Side chain by side chain: a minibinder against a DUF2203 protein

Our target is a DUF2203 domain-containing protein from Actinomycetes, with this sequence: MERIFTLDEARALLPAVMREAAELIAARADLAEIDFERRTGGRSELGGLPELKGLQARIEEILSGWSEQGIEVKGIAPVLVDFPSLLDGVSVRLCWIEGERELGWYHRTELGFAGRRPL

We start from a helical minibinder of 77 residues: GDEEAKAILKYLYTAMDLLDKMFKKAKKEGKKPKISAEEAEKILLKIIEPLKDFELYKTLKKRVFALKEVLEEYENN

Folding the sequences together gives this model.
Amino acid sequence: MERIFTLDEARALLPAVMREAAELIAARADLAEIDFERRTGGRSELGGLPELKGLQARIEEILSGWSEQGIEVKGIAPVLVDFPSLLDGVSVRLCWIEGERELGWYHRTELGFAGRRPL
Amino acid sequence: GDEEAKAILKYLYTAMDLLDKMFKKAKKEGKKPKISAEEAEKILLKIIEPLKDFELYKTLKKRVFALKEVLEEYENN
């Protein structure tokens, strides 16, 4: 069953989501570096397979936590999350992309995030 | 649609992550990165050009410029 957020509820959760996203982004960057170094024959000071699996597990843990709260994740590069909501009776997604300082955008549920509009 | 935009974003953010780490590592080791901050910005702007008619593009340009400034700091100490 889909949770419906009010704008106030989503905005109240955003600070925690932003902190968790920062941790996810750091892990994502480390994974990208490990993968790049392995493909080019270099050595990564970040470690090998055990470290890679630990980073992946941490990302999955964060994603699971958001899913349990009813937050939809459209991707992790960038971190793009949606809060299902209703604006004037219309089903929308309140959306946040990593780096944004507030929850200031939405798109209708049936439309894409690229055409999102300001709140 | 959204799938095309998602692919562009994934490519952009992967490239930005790697550029940040590459410039930071070069600075730590006292070496010059293989490309300049200006060259990095040009590459990143080309990646997002297909999105230029969307409001999202304005957000992405600001993000690319912010990274360029960080990369310049790495180059210049």

The site centres on target loops carrying A77, P78, E98 and G112 to A114. The binder lays its first helix across them and continues toward the target's R28 to F36, while binder residues F54 and L56 gather around the target's A114. Every structure and change in binding here is computed, not measured. Each variant is made from the best design so far, the incumbent, and compared with it.

We begin with F to D at position 54, a binder loop residue that rests against the target's A114. Our model suggests that this mutation severely hinders recognition of the target, and it cannot place the variant with confidence. A charged carboxylate is probably a poor substitute for a ring covering alanine's methyl group.

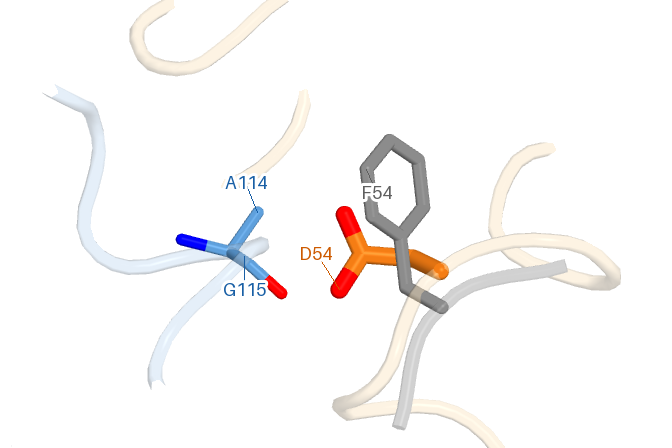
F to D at position 54, overlaid on the incumbent's pose near target A114 and G115, with the old side chain gray, the new one orange and target residues blue. In every panel, a dashed line is a polar contact in that particular model; the text goes by what most predictions agree on, which may be fewer bonds.

Next is K to D at position 25, where the binder's lysine just grazes the target's E37. Here the mutation sharply lowers predicted binding, leaving no reliable pose. So slight a contact hardly explains so large a loss, though putting a negative charge near E37 may bring repulsion.

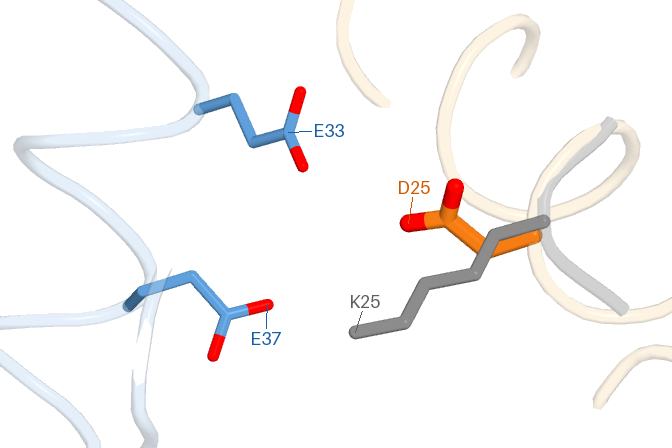
K to D at position 25, overlaid near target E33 and E37.

Now take D to S at position 2. This aspartate lies against the target's G112 and F113 and hydrogen bonds to the F113 backbone. Given serine, the model would expect greatly diminished binding. No dependable complex emerges, perhaps because serine, though able to hydrogen bond, lacks the carboxylate's reach and charge.

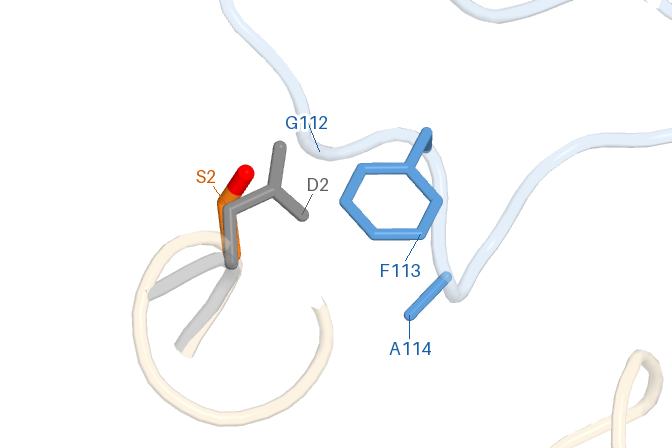
D to S at position 2, overlaid near target G112, F113 and A114.

With Y to L at position 13, we change a ring that touches the target's A77, P78 and E98. Here's what that does to this binder: it lowers predicted affinity steeply. The placement becomes uncertain, and one reading is that branched leucine cannot reproduce the flat face a ring offers to proline.

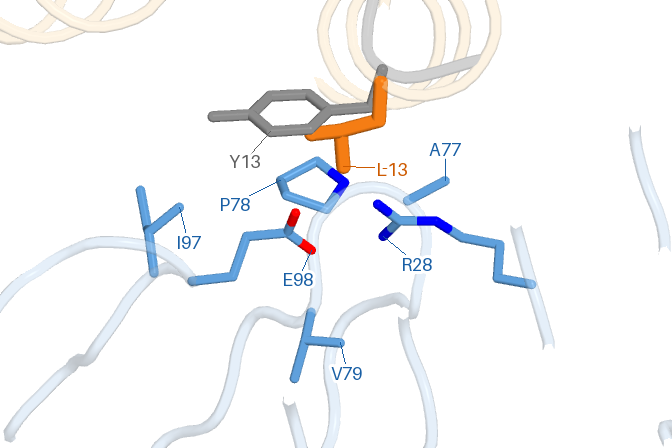
Y to L at position 13, overlaid near target A77, P78 and E98.

Let's pair Y to Q at position 13 with F to Y at position 54, changing the rings that meet the target's P78 and A114, respectively. According to the prediction, this variant binds far worse than the incumbent. Without a trustworthy pose or either mutation alone, we cannot tell whether the lost ring or the added hydroxyl is responsible.

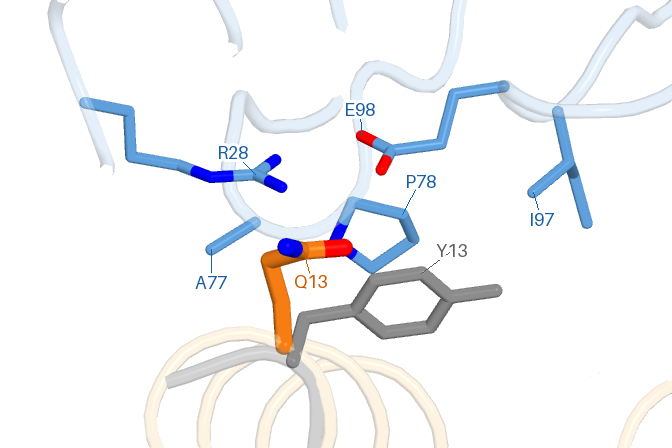
Y to Q at position 13, overlaid near target A77, P78 and E98.

Here we examine L to R at position 9 with L to F at position 18. The binder's L9 sits on the target's P78 and F113, and its L18 on A32 and F36. Modelled binding is much diminished, with no settled arrangement. Burying arginine's charge in a nonpolar patch is a plausible cause, but the bulkier residue at 18 could also contribute.

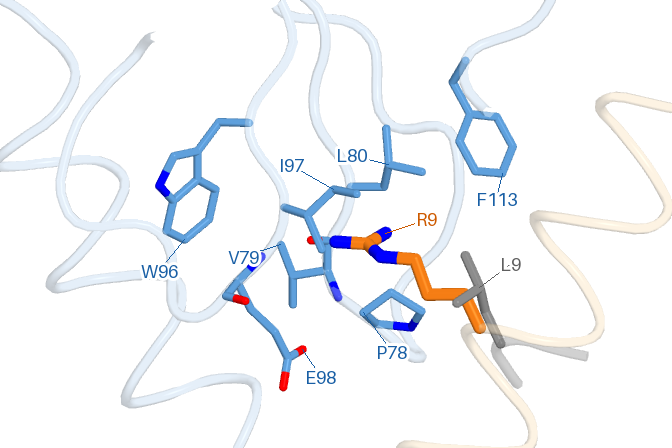
L to R at position 9, overlaid near target P78, L80, I97 and F113.

Consider D to Y at position 2, replacing the aspartate that bonds to the backbone of the target's F113. Our model suggests that tyrosine strongly hinders recognition. It finds no convincing fit, and a large ring may be unable to put a polar group where the short aspartate does.

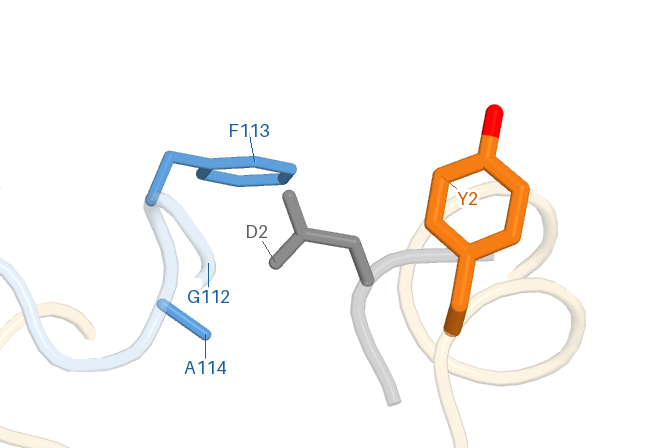
D to Y at position 2, overlaid near target G112, F113 and A114.

Then comes K to F at position 10. The lysine leans on the target's A77, and their backbones share a hydrogen bond. Here the mutation keeps predicted binding about steady, so the incumbent stays. Phenylalanine makes the same contacts, and the tolerance likely arises because a bond between backbones asks little of the side chain.

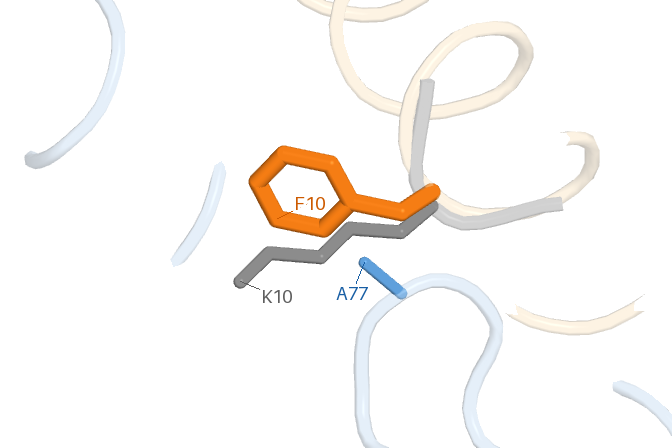
K to F at position 10, beside target A77.

In the binder's third helix, L to W at position 56 changes a residue touching the target's F113 and A114. Given tryptophan, the model would expect essentially unaltered binding, and leucine is retained. The larger ring keeps those partners, reaches the target's W105 and R116, and hydrogen bonds to the A114 backbone, which the binder's D2 now does too. However, the target's A77 loses its bond to the binder's K10 and its contact with Y13, so gains and losses may cancel.

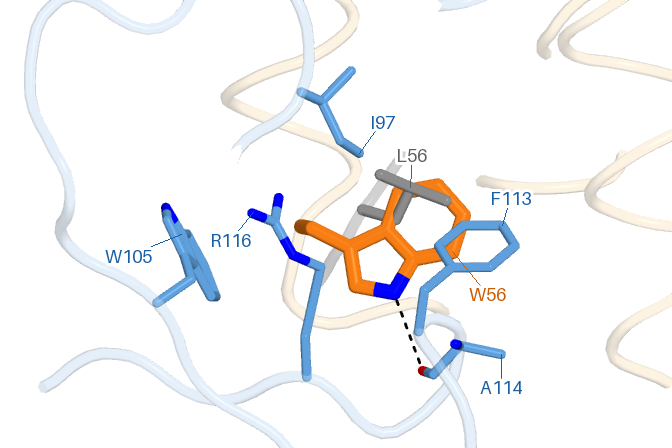
L to W at position 56, among target W105, F113, A114 and R116.

What about L to N at position 56, against the same F113 and A114? Here's what asparagine does: it greatly lowers expected affinity, and the binder has no clear seat on the target. Since leucine and tryptophan both serve, the position seems to need hydrophobic surface more than one exact shape.

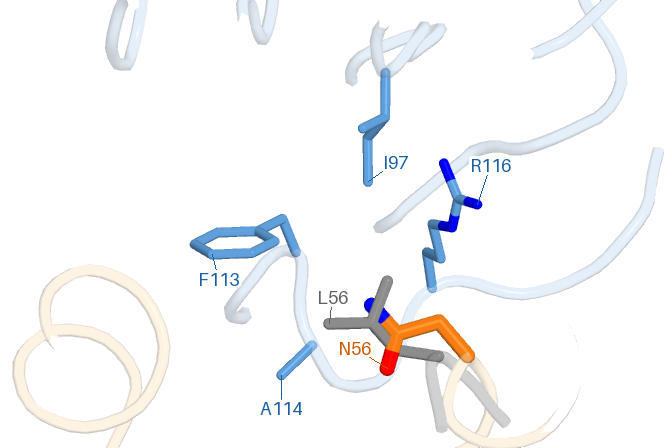
L to N at position 56, overlaid near target F113 and A114.

We turn to K to Y at position 6, where the binder's lysine lies against the target's K74 and F113. According to the prediction, this variant binds better than the incumbent, and it takes over. Tyrosine contacts the target's G75, P78, L80 and F113 and hydrogen bonds to the backbone at I76, A77 and P78. It probably suits this spot because the ring covers nonpolar surface while the hydroxyl satisfies the loop's backbone, and removing a positive charge beside K74 may help.

Elsewhere, the binder's E55 reaches the target's P118, and its L56 gains a backbone hydrogen bond with A114. The target's A77 gives up its bond to K10 and its contact with Y13, and the salt bridge from binder D17 to target R28 disappears.

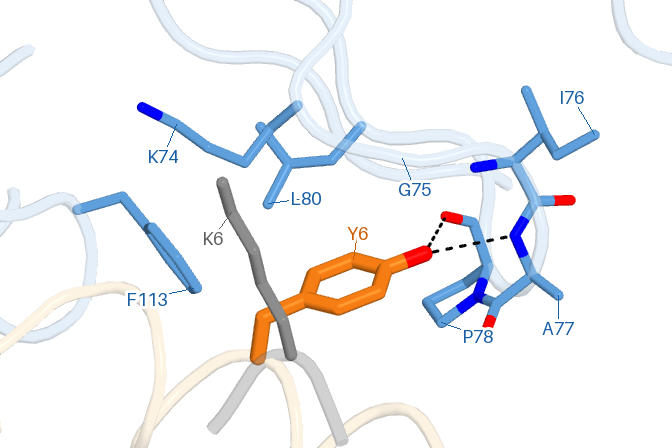
K to Y at position 6, among target K74 to P78, L80 and F113.

With Y6 in place, we examine D to W at position 2 together with E to K at position 55. The aspartate now adds a salt bridge with the target's K74 to its earlier contacts, while the glutamate touches the target's R116 and P118. Computed binding is heavily diminished, with no credible pose. Losing the aspartate's polar bonds could explain it, as could placing lysine near R116.

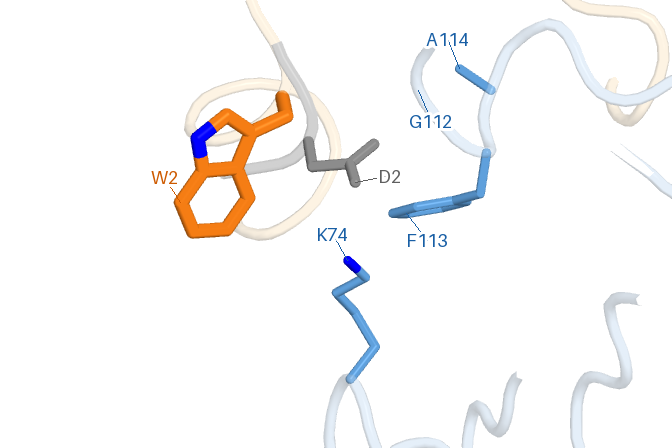
D to W at position 2, overlaid near target K74, G112 and F113.

Now consider L to F at position 9, on the target's P78 and F113. Our model suggests that this badly hinders recognition, and the complex is no longer predicted with assurance. Phenylalanine is still hydrophobic, so the inference is that size and shape matter here as well.

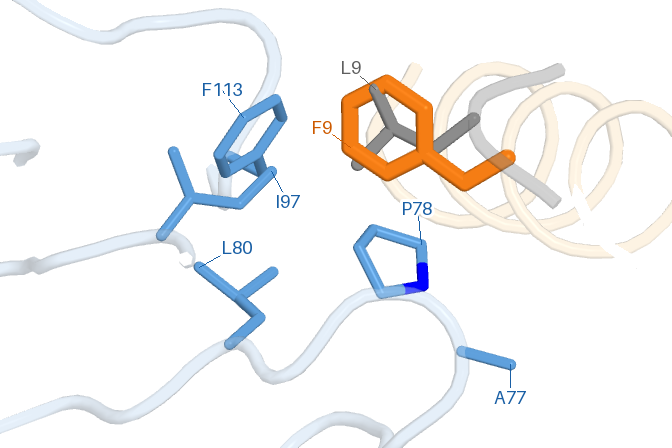
L to F at position 9, near target P78, L80, I97 and F113.

D to M at position 2 replaces the side chain linked to the target's K74 and the F113 backbone. Here the mutation lowers predicted binding by a wide margin, leaving the pose in doubt. Serine, tyrosine and methionine differ widely yet fare alike, which points to a need for the carboxylate itself.

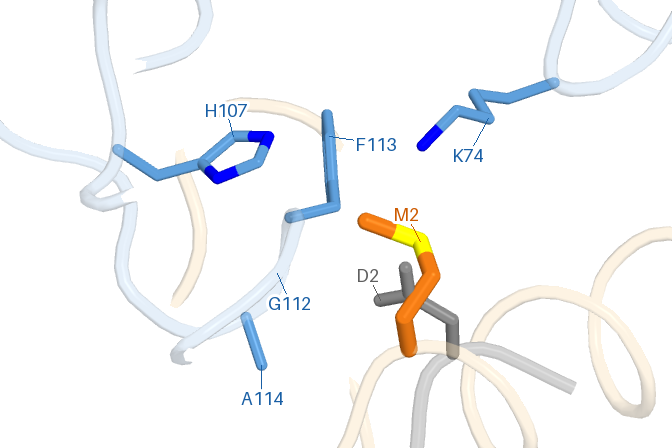
D to M at position 2, near target K74, G112 and F113.

Back in the third helix, T to R at position 59 changes a threonine that hydrogen bonds to the target's R116. Given arginine, the model would expect diminished binding, so threonine stays. The new side chain reaches the target's W105 but brings its positive charge close to R116. Repulsion may be what unsettles this region, where the binder's E55 leaves P118 and its L56 loses the backbone bond to A114.

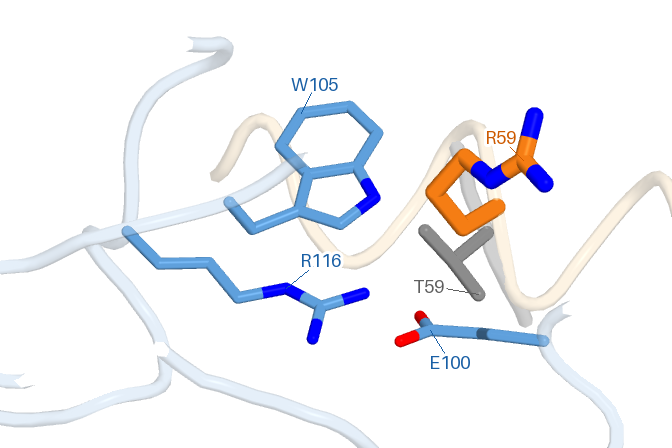
T to R at position 59, near target E100, W105 and R116.

Another variant combines L to F at position 9 with L to A at position 56. Both leucines touch the target's F113, with L9 also on P78 and L56 on A114. According to the prediction, it binds far worse than the incumbent and has no well-defined placement. The mutation at 9 is already very damaging alone, so we learn little about the alanine except that it offers no rescue.

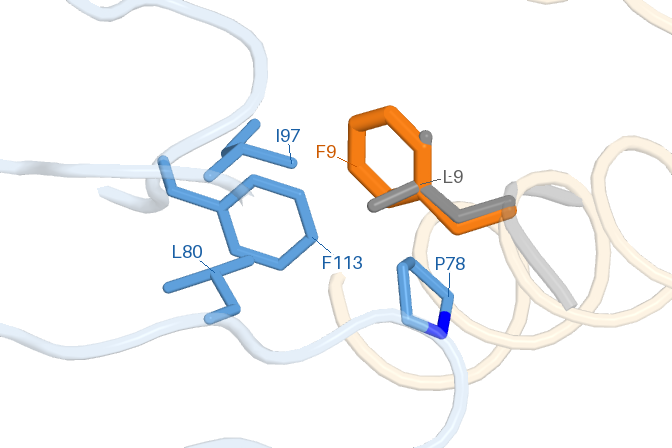
L to F at position 9, overlaid near target P78, L80, I97 and F113.

Here we examine Y to F at position 13 with E to P at position 55. The tyrosine rests on the target's P78 and E98, the glutamate on R116 and P118. Predicted binding is enhanced, and both mutations are kept. F13 preserves the ring's contacts, P55 settles against the target's G115, and the binder's L56 now reaches R116. The hydroxyl appears dispensable, and proline may stiffen the start of the third helix, but we cannot credit either mutation separately.

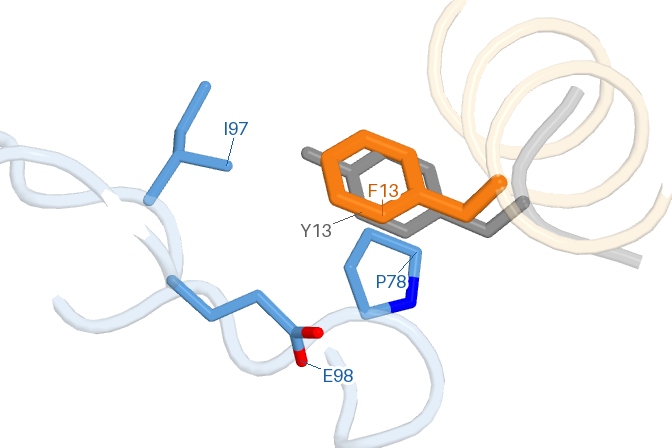
Y to F at position 13, near target P78, I97 and E98.

That variant, carrying Y6, F13 and P55, is the best overall and is predicted to bind far better than the start: GDEEAYAILKYLFTAMDLLDKMFKKAKKEGKKPKISAEEAEKILLKIIEPLKDFPLYKTLKKRVFALKEVLEEYENN

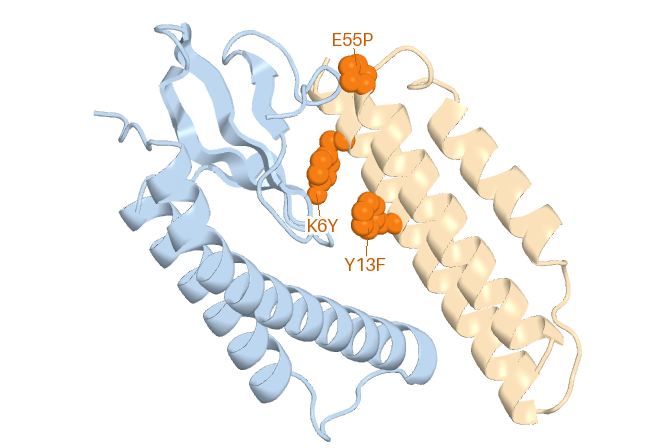
The final complex, with the target pale blue, the binder pale orange and side chains that differ from the start as orange spheres.

So what does this target want? In the confidently modelled final complex, its F113 is surrounded by the binder's D2, A5, Y6, L9 and L56, and its P78 by Y6, L9 and F13. Along the first helix, the predictions favor aspartate at 2 to bond with the target's backbone, tyrosine at 6 to both pack and hydrogen bond, leucine at 9 and an aromatic ring at 13. Around the target's A114 to R116, they favor phenylalanine at 54, a sizeable hydrophobic residue at 56 and a hydrogen-bonding threonine at 59, with proline at 55 supported only alongside F13. The binder's R63, never varied, bonds to the backbone of the target's E98.

The predictions argue against replacing the aspartate at 2, enlarging the leucine at 9, removing the ring at 13, or putting small polar side chains at 54 or 56. They also suggest keeping negative charge away from the target's E37 and positive charge away from its R116.